A binder for this site on an OmpH family outer membrane protein from Rikenellaceae faced a mixed chemical problem. The mostly helical surface set carboxylates and amides, which need hydrogen-bond partners when buried, beside methionine, leucine and alanine, which need close nonpolar packing. All structures and binding changes described here were computed, and none was observed in an experiment.

Target sequence: MRKIVVAAAVLLAFTACRNGGQQAPAATGQEPEAAAAVEVRSERPNVAYIQIDSLMLDYLLAQDLSNAFQAKANKAERELNAKSQQLEKDMLEAQDKIQKGLVTRATAEEMQQKLMQQQQELLATRDRMMGELAEEEQVMNNRIYYAVMDYLKEYNADYKYSMIISTTASGPILHADPAMDITEEVLAVLNERYAAEKAAGKK

Starting antibody Fv: VH: EVQLVESGGGLVQPGGSLRLSCAASGFDFSFFRMSWVRQAPGKGLEWVATIYLVSGFAYYLDSVKGRFTISRDSSKNTLYLQMNSLRAEDTAVYYCAPPGLGYFGYWGQGTLVTVSS VL: DIQMTQSPSSLSASVGDRVTITCKASQNIDDELAWYQQKPGKAPKTLIYLASNLHTGVPSRFSGSGSGTDFTLTISSLQPEDFATYFCLQYYRILYTFGQGTKVEIK

Predicted structure:
């Protein structure tokens, strides 16, 4: 059985916009004649959009994760600073002793070999930490993404929107009806869910 | 030891674009992110953007998101700031200031951007 | 955002004076605070990191103290080259914020 329906739901929006007090006949047990005036075959995909850059600005999970990431980055740099300062100190001491002729040539070679080893260890530590921070950042971004996606699956479980589009100031949406913007509605619930998760001891 | 040289500043009309460059040399082992900081004439310092060098992920001041893009060319050890849709309030000296050690320990000389009709 | 409030906005002092500048954070930043000196037409110069550690080459007359929300930069005996503007920075969170600055002028 083919169903042919029901532009009648569209009429609710039109009655809210009328000046002059007329009502759409959307609430009767009949198919409204306004529905007959609204062609069924002209069904448009019901589309919403989210300004993802605006959402990320005020999403408390994203704020908390970004701040936790900064703390990890600062800690990694403290470790590198300590190694870098020790290497600089050892280099200056070796340079001074060599310049003043206080060491043999054999001792100078040993000092230089030790400094090269320390430099290699510092580079290896930096490269490991950069890799670990990149992984942490990816995990953070994935967690935010899936938190949003899991809510949107629930929010749109009945497919009242055929599509929910992500946009930023640079696109892909150049111009749209502001009534299609669900950013603030979605953000409010995301923050409530996050607050509940924090209260339950989840992170 | 670390040397940072900014370039690409100039006079531009509102709505215009500029690309700033920062050439880095003598790069310290503790640098794994780089930043832009700006200072409007007679005003204080304001952080603009940071990029992590391995991942390429970037973070921005809210007022420049969507208009500015920080990037780098690792083969040339060069940091960039692409500035689009410039506004009068973007007028400032722009410094390349990598947050090595967590804070901004090294600074370039700055490059002036003037956004004016 | 973490707001950084410096006090005073400016001060006048003589060579040899003890100068104290304070910086207050709107929330806890542990010890992740830096101090900068800036002279007109020049880039900022790092003085202090981690609230109290002198940066390389900074004279010992500069000292920093504090943790949490309240921080102090002290110049024990002001020298002619210390007349400048001073800024604090929090680097505890990714949205870095500076204090508004303190101008130290010759009396």

Numbering runs sequentially along each chain rather than following an antibody scheme. Each trial was built on, and compared with, the best design up to that point, called the reference.

## Trial 1: heavy-chain 101

Heavy-chain Leu101Gly came first, and the predicted call was enhanced binding. In CDR-H3, the leucine had packed against target Asn81 while its backbone hydrogen-bonded to target Glu77. Glycine gave up the packing but kept the backbone bond. The binder also shifted, bringing heavy-chain Arg33 against target Ala73.

A greasy side chain is an indifferent partner for an amide, and removing it may have let the loop settle more comfortably on this polar stretch. Gly101 became part of the reference.

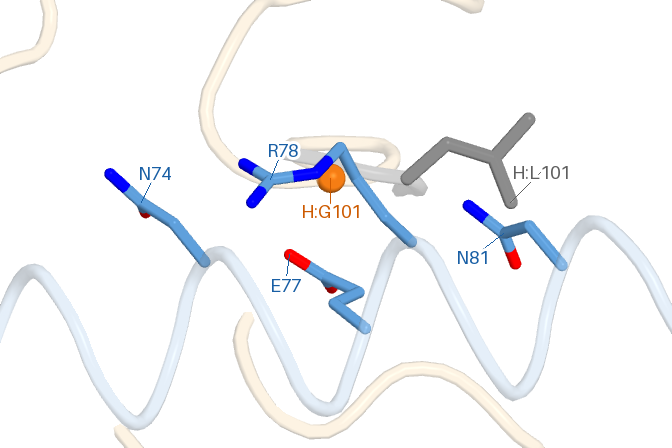
Heavy-chain Leu101Gly near target Asn74, Glu77, Arg78 and Asn81, with the old side chain in gray, the new residue in orange and target residues in blue. Dashes in these pictures mark polar contacts in a single prediction; the discussion ignores those that don't recur across predictions.

## Trial 2: light-chain 92

Light-chain Tyr92Leu made predicted binding about the same. This CDR-L3 tyrosine had only grazed target Asn67 and Gln70. Leucine brushed those residues plus target Ala71 and Asn74, without settling firmly against any. Elsewhere, heavy-chain Asp62 reached target Arg2 and heavy-chain Lys65 reached target Asp53, with no evident benefit.

The ring and its hydroxyl apparently contributed little that leucine could not replace. The reference kept Tyr92.

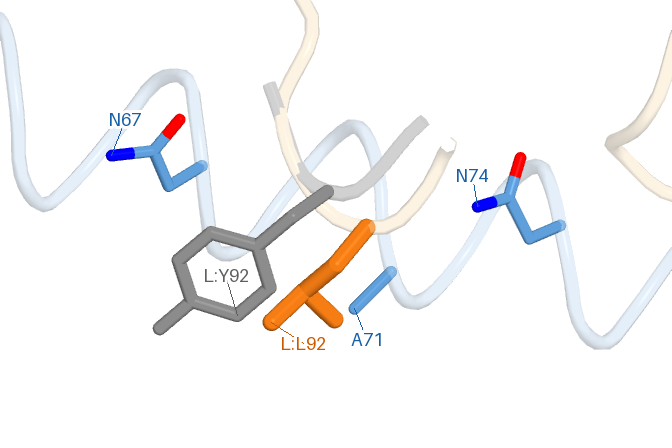
Light-chain Tyr92Leu beside target Asn67, Ala71 and Asn74.

## Trial 3: heavy-chain 32

Against the reference, heavy-chain Phe32Trp was predicted to give a poorer binder. The CDR-H1 phenylalanine had occupied a largely nonpolar patch formed by target Ala76, Glu77, Leu80, Met129, Met130 and Leu133. Tryptophan picked up target Ala73 but lost Ala76, Leu80 and Met129.

The pose moved, and although heavy-chain Tyr60 met target Val5, CDR-H2 suffered. Heavy-chain Ser55 left target Ala134, heavy-chain Phe57 left target Gln138, and heavy-chain Tyr59 lost its hydrogen bond to target Glu137. The indole was probably too large to sit in the patch without displacing its neighbors, and it was dropped.

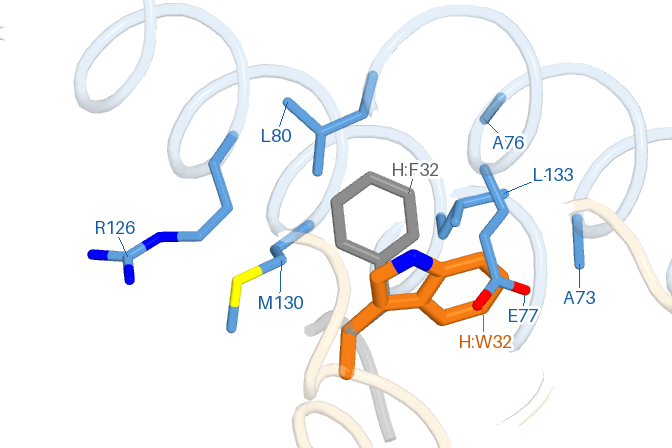
Heavy-chain Phe32Trp among target Ala73, Ala76, Glu77, Leu80, Met130 and Leu133.

## Trial 4: heavy-chain 54 and 99

Heavy-chain Val54Phe + Pro99Leu appeared, in the prediction, to render the binder less potent than the reference. At CDR-H2 position 54, phenylalanine kept valine's packing on target Met130 and Ala134 and added packing and a backbone hydrogen bond to target Glu137. In CDR-H3, Pro99 had lightly touched target Glu77, whereas leucine found no stable partner.

The shifted binder gained some contacts, including heavy-chain Phe57 on target Met140, but heavy-chain Phe32 came away from target Ala76, Glu77 and Met130. That loss may have outweighed the gains. Either the added ring or the loss of proline's backbone constraint could have caused it, and neither change was kept.

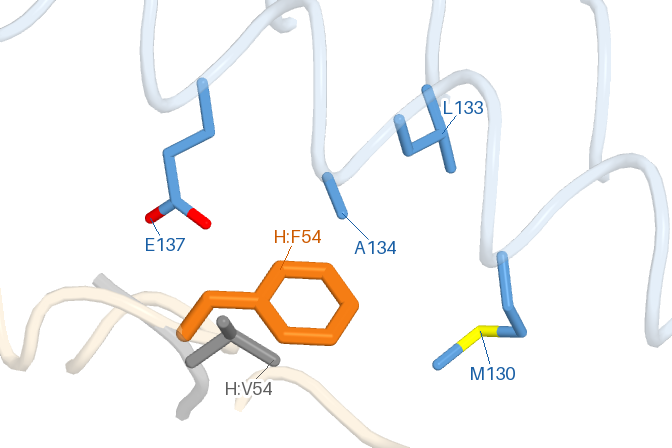
Heavy-chain Val54Phe near target Met130, Leu133, Ala134 and Glu137, with the old binder laid onto the new pose.

## Trial 5: heavy-chain 59 and 99

For heavy-chain Tyr59Glu + Pro99Glu, the predicted status was affinity greatly diminished versus the reference. Tyr59 in CDR-H2 had packed on target Val6, Ala7 and Glu137 and hydrogen-bonded to that glutamate, while Pro99 lay at the edge of target Glu77. The variant could not be placed reliably, so its contacts were unknown.

Both changes put a negative charge where the old residue had been next to a target carboxylate, making repulsion a reasonable inference. The pair also removed an aromatic hydrogen-bond donor and a rigid proline, so the blame could not be divided. Both were discarded.

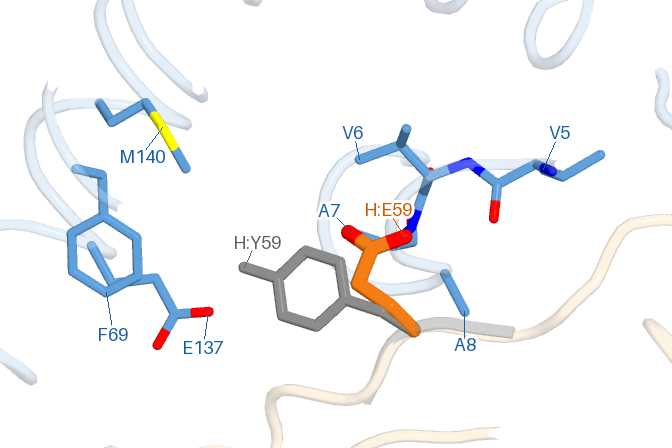
Heavy-chain Tyr59Glu laid onto the earlier design's pose, near target Val6, Ala7, Phe69, Glu137 and Met140.

## Trial 6: light-chain 95

Seemingly, the light-chain Leu95Val variant had lower predicted affinity than the reference. The CDR-L3 leucine had packed against Ile4, near the target's N-terminus. With valine, no dependable binding arrangement emerged.

Valine is still nonpolar, but it is shorter and branches right beside the backbone. It may have fallen short of target Ile4 or altered the loop's shape, though neither could be checked. Leu95 stayed.

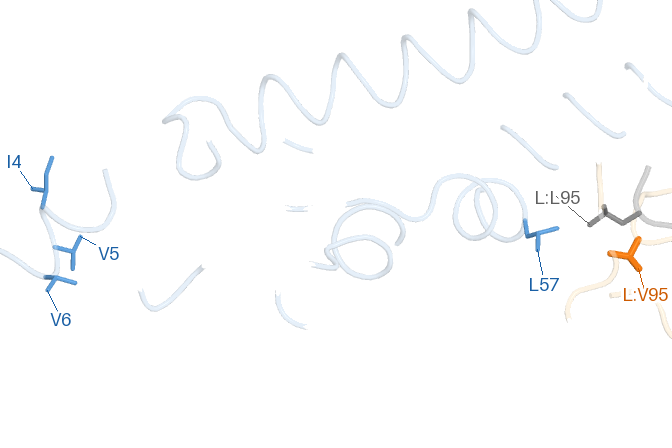
Light-chain Leu95Val with target Ile4, Val5, Val6 and Leu57.

## Trial 7: light-chain 92

Next was light-chain Tyr92Ile, and the predicted call was essentially no effect on binding. Isoleucine skimmed target Asn67 and Gln70, as tyrosine had, and also target Asn74, in a shifted pose.

Together with the leucine result, this suggested a peripheral position where an aliphatic side chain neither gained nor cost much among the target's amides. The reference was unchanged.

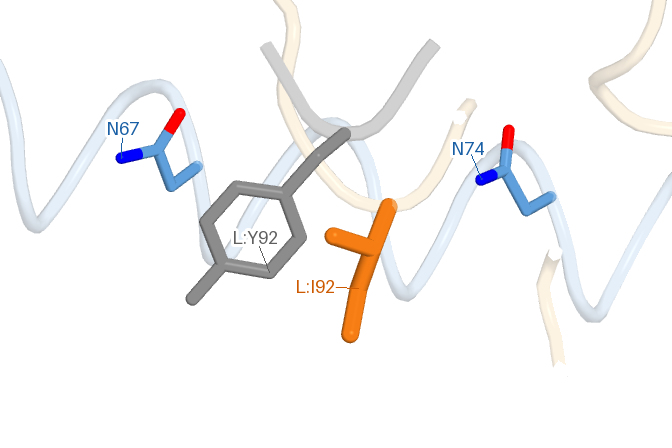
Light-chain Tyr92Ile beside target Asn67 and Asn74.

## Trial 8: heavy-chain 52

Heavy-chain Tyr52Leu made predicted binding weaker. This CDR-H2 tyrosine had served both sides of the site's chemistry, packing on target Phe69 and Ala73 while hydrogen-bonding to target Gln70. Leucine lost all of that and rested against target Glu137 instead.

In the new pose, heavy-chain Pro99 packed on target Glu77 and the backbone of heavy-chain Gly100 bonded to target Asn81. However, heavy-chain Phe32, Val54 and Ser55 lost target Ala76, Met130 and Ala134, respectively. Tyrosine's reach and hydroxyl probably helped hold the surrounding loops in register, and it was retained.

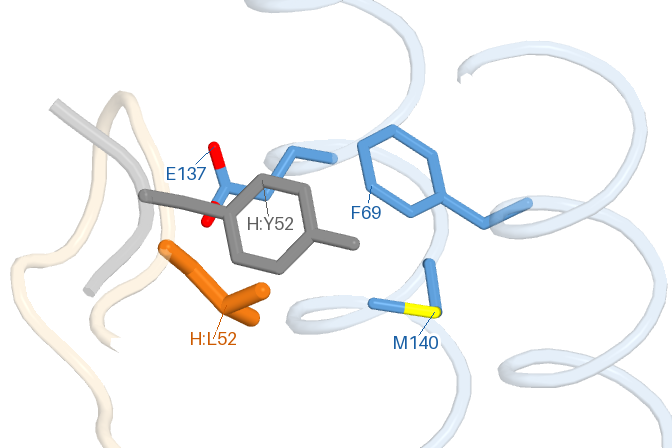
Heavy-chain Tyr52Leu near target Phe69, Glu137 and Met140, with the old binder laid onto the new pose.

## Trial 9: heavy-chain 28 and 57

Compared with the reference, heavy-chain Asp28Glu + Phe57Leu was predicted to leave a poorer binder. At CDR-H1 position 28, either acid made only glancing contact with target Arg126. In CDR-H2, Phe57 had covered target Glu137 and Gln138, while leucine reached only Glu137.

Heavy-chain Arg33 also lost target Ala73, and new hydrogen bonds from heavy-chain Ser30 to target Asn81 and from the heavy-chain Phe32 backbone to target Glu77 did not compensate. A flat ring can cover the methylene groups of long polar side chains well, so its loss was a plausible cause, but neither change was tested alone. The pair was set aside.

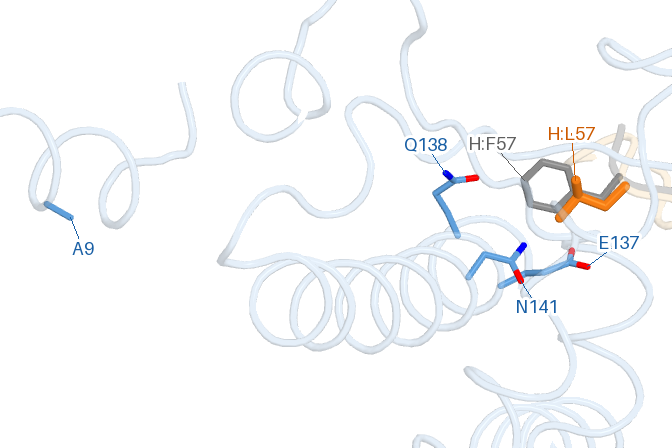
Heavy-chain Phe57Leu near target Ala9, Glu137, Gln138 and Asn141.

## Trial 10: heavy-chain 102 and light-chain 95

Heavy-chain Gly102Tyr + light-chain Leu95Val looked less potent than the reference in the modelled binding. Gly102 in CDR-H3 had made a backbone hydrogen bond to target Glu77, and Leu95 had packed on target Ile4. The variant gave no trustworthy pose.

A tyrosine could crowd a spot where the backbone approaches the target so closely. However, Leu95Val alone had already produced the same kind of result, so this trial showed little about Tyr102 itself. Neither change was carried forward.

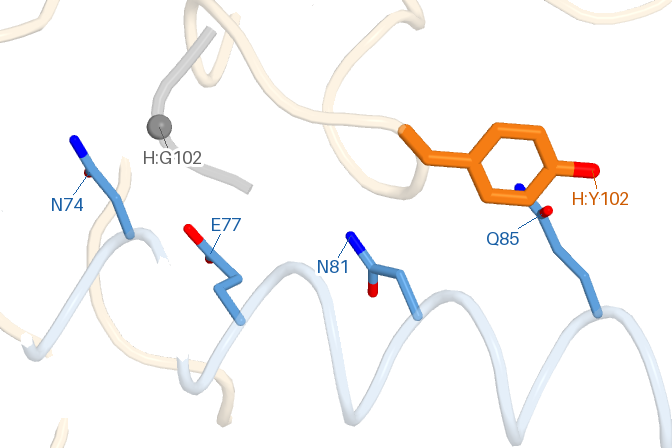
Heavy-chain Gly102Tyr laid onto the earlier design's pose, near target Asn74, Glu77, Asn81 and Gln85.

## Trial 11: heavy-chain 54

For heavy-chain Val54Lys, the predicted status was affinity improved over the reference. Lysine packed on target Met130 and Ala134, just as valine had. The pose shifted, and the backbone of heavy-chain Phe32 gained a hydrogen bond to target Glu77.

Lysine's methylene chain can provide nonpolar contact while its charged tip stays in water. A positive charge might also suit the neighborhood of target Glu137, but no salt bridge appeared, so the contacts only partly explained the gain. Lys54 joined the reference.

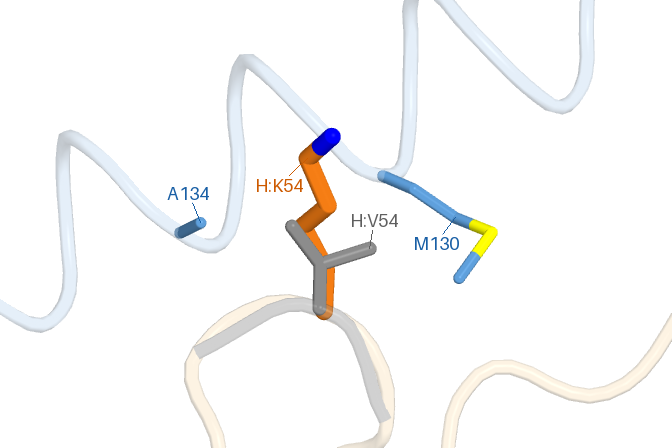
Heavy-chain Val54Lys against target Met130 and Ala134.

## Trial 12: light-chain 96

The light-chain Tyr96Gly variant's computed affinity was seemingly far lower than the reference's. This CDR-L3 tyrosine had hydrogen-bonded to target Gln70, and with glycine no credible complex was found.

The change removed that bond along with the whole ring. Because this position usually lies near the junction of the two variable domains, a cavity and a looser loop may have added to the damage. Tyr96 remained.

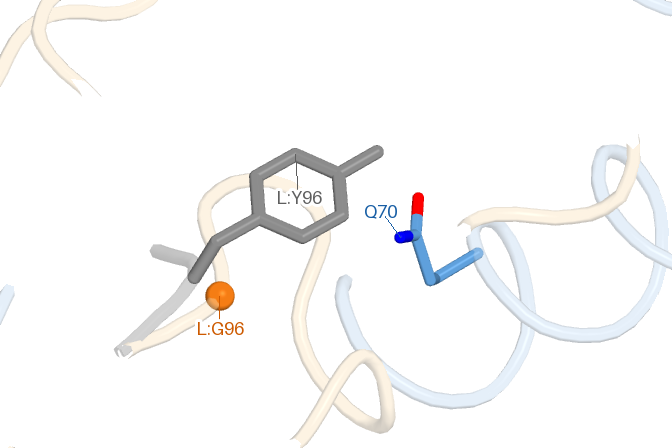
Light-chain Tyr96Gly laid onto the earlier design's pose, beside target Gln70.

## Trial 13: heavy-chain 29

Heavy-chain Phe29Asp drew a predicted call of little change in binding. The CDR-H1 phenylalanine had packed on target Arg126. Aspartate kept that contact and added a backbone hydrogen bond, but formed no salt bridge despite the complementary charge.

As the pose shifted, heavy-chain Tyr52 gained target Ala73 and light-chain Glu32 formed a salt bridge with target Arg78, while heavy-chain Phe32 lost its backbone bond to target Glu77. The gains and losses may have cancelled. The reference kept Phe29.

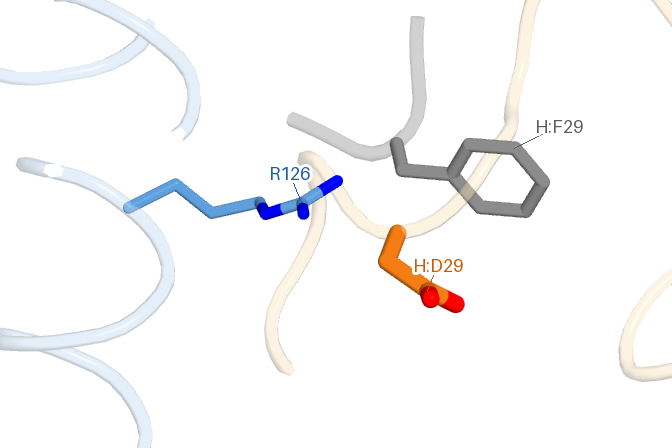
Heavy-chain Phe29Asp beside target Arg126.

## Trial 14: heavy-chain 32 and light-chain 93

Heavy-chain Phe32Leu + light-chain Arg93Asn made predicted binding stronger. Leucine gave up target Met129 but kept the packing on target Ala76, Glu77, Leu80, Met130 and Leu133, as well as the backbone bond to Glu77. In CDR-L3, arginine had merely brushed target Gln63, Asn67 and Gln70, whereas asparagine hydrogen-bonded to Asn67.

The binder repositioned, with heavy-chain Tyr52, Leu53 and Asp62 gaining target Ala73, Met130 and Lys3, respectively, while heavy-chain Gly101 lost its backbone bond to target Glu77. A smaller side chain may have eased the fit in the nonpolar patch, and a short amide may have paired better than a long, mobile arginine. Neither could be credited alone, and both entered the reference.

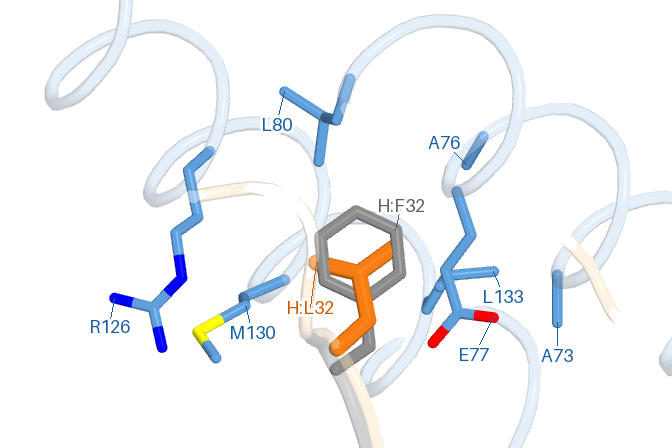
Heavy-chain Phe32Leu among target Ala73, Ala76, Glu77, Leu80, Met130 and Leu133.

## Trial 15: heavy-chain 32

Against the reference, heavy-chain Leu32Met was predicted to leave binding roughly unchanged. Methionine covered the same patch and regained target Met129, but lost the backbone bond to target Glu77. Heavy-chain Tyr52 and Tyr59 gained packing on target Glu137, and heavy-chain Phe57 on target Gln138. Meanwhile, heavy-chain Leu53 left target Met130 and heavy-chain Lys65 left target Val5.

The patch seemed to accept medium-sized nonpolar side chains about equally, consistent with tryptophan having been too bulky. Leu32 stayed.

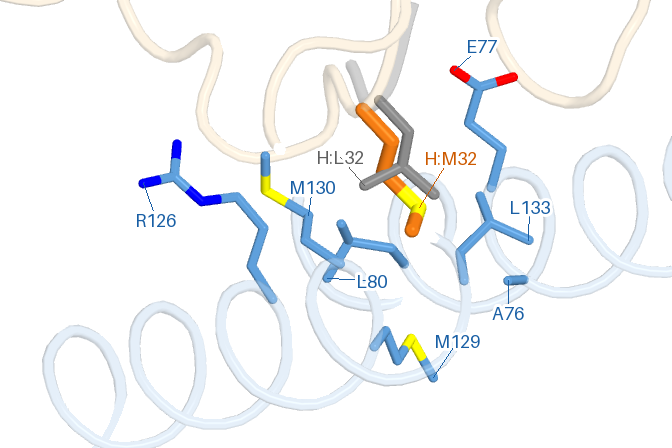
Heavy-chain Leu32Met among target Ala76, Glu77, Leu80, Met129, Met130 and Leu133.

## The resulting design and its site

The best design came from trial 14 and carried heavy-chain Phe32Leu + Val54Lys + Leu101Gly together with light-chain Arg93Asn. It was predicted to bind far better than the starting antibody, with a confidently modelled interface.

Final sequence: VH: EVQLVESGGGLVQPGGSLRLSCAASGFDFSFLRMSWVRQAPGKGLEWVATIYLKSGFAYYLDSVKGRFTISRDSSKNTLYLQMNSLRAEDTAVYYCAPPGGGYFGYWGQGTLVTVSS VL: DIQMTQSPSSLSASVGDRVTITCKASQNIDDELAWYQQKPGKAPKTLIYLASNLHTGVPSRFSGSGSGTDFTLTISSLQPEDFATYFCLQYYNILYTFGQGTKVEIK

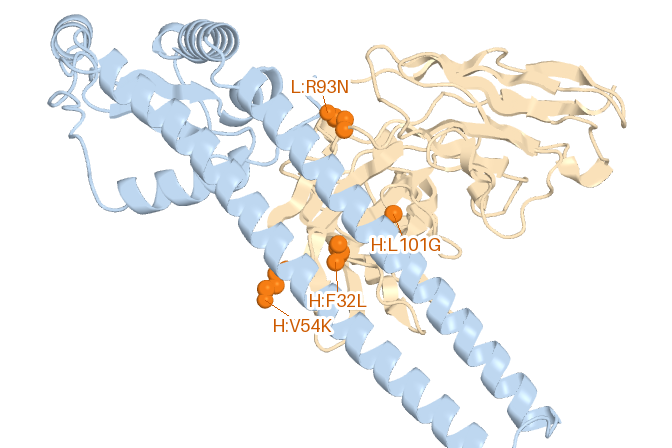
The whole final complex, with the target in pale blue, the binder in pale orange and side chains that differ from the start as orange spheres.

The predictions favored a polar network on target Gln70, Asn74 and Glu77. Heavy-chain Arg33 hydrogen-bonded to the amides and formed a salt bridge with the acid, though it was never varied. Tyrosines at heavy-chain 52 and light-chain 96 bonded to target Gln70, and replacing either was unfavorable. Glycine was preferred to leucine at heavy-chain 101, and asparagine at light-chain 93 supplied a partner for target Asn67.

For the nonpolar surface, the predictions favored moderate size: leucine or methionine at heavy-chain 32 against target Leu80, Met130 and Leu133, lysine at heavy-chain 54 across target Met130 and Ala134, and leucine at light-chain 95 against target Ile4. Paired changes gave more tentative support for keeping heavy-chain Phe57 and Tyr59 near target Glu137, and Pro99 near target Glu77. Light-chain 92 and heavy-chain 29 tolerated the replacements tried.

The predictions argued against oversized rings at heavy-chain 32, trimming the tyrosines that met target Gln70 or the leucine that met target Ile4, and, with less certainty about which change mattered, placing acids next to target Glu77 and Glu137.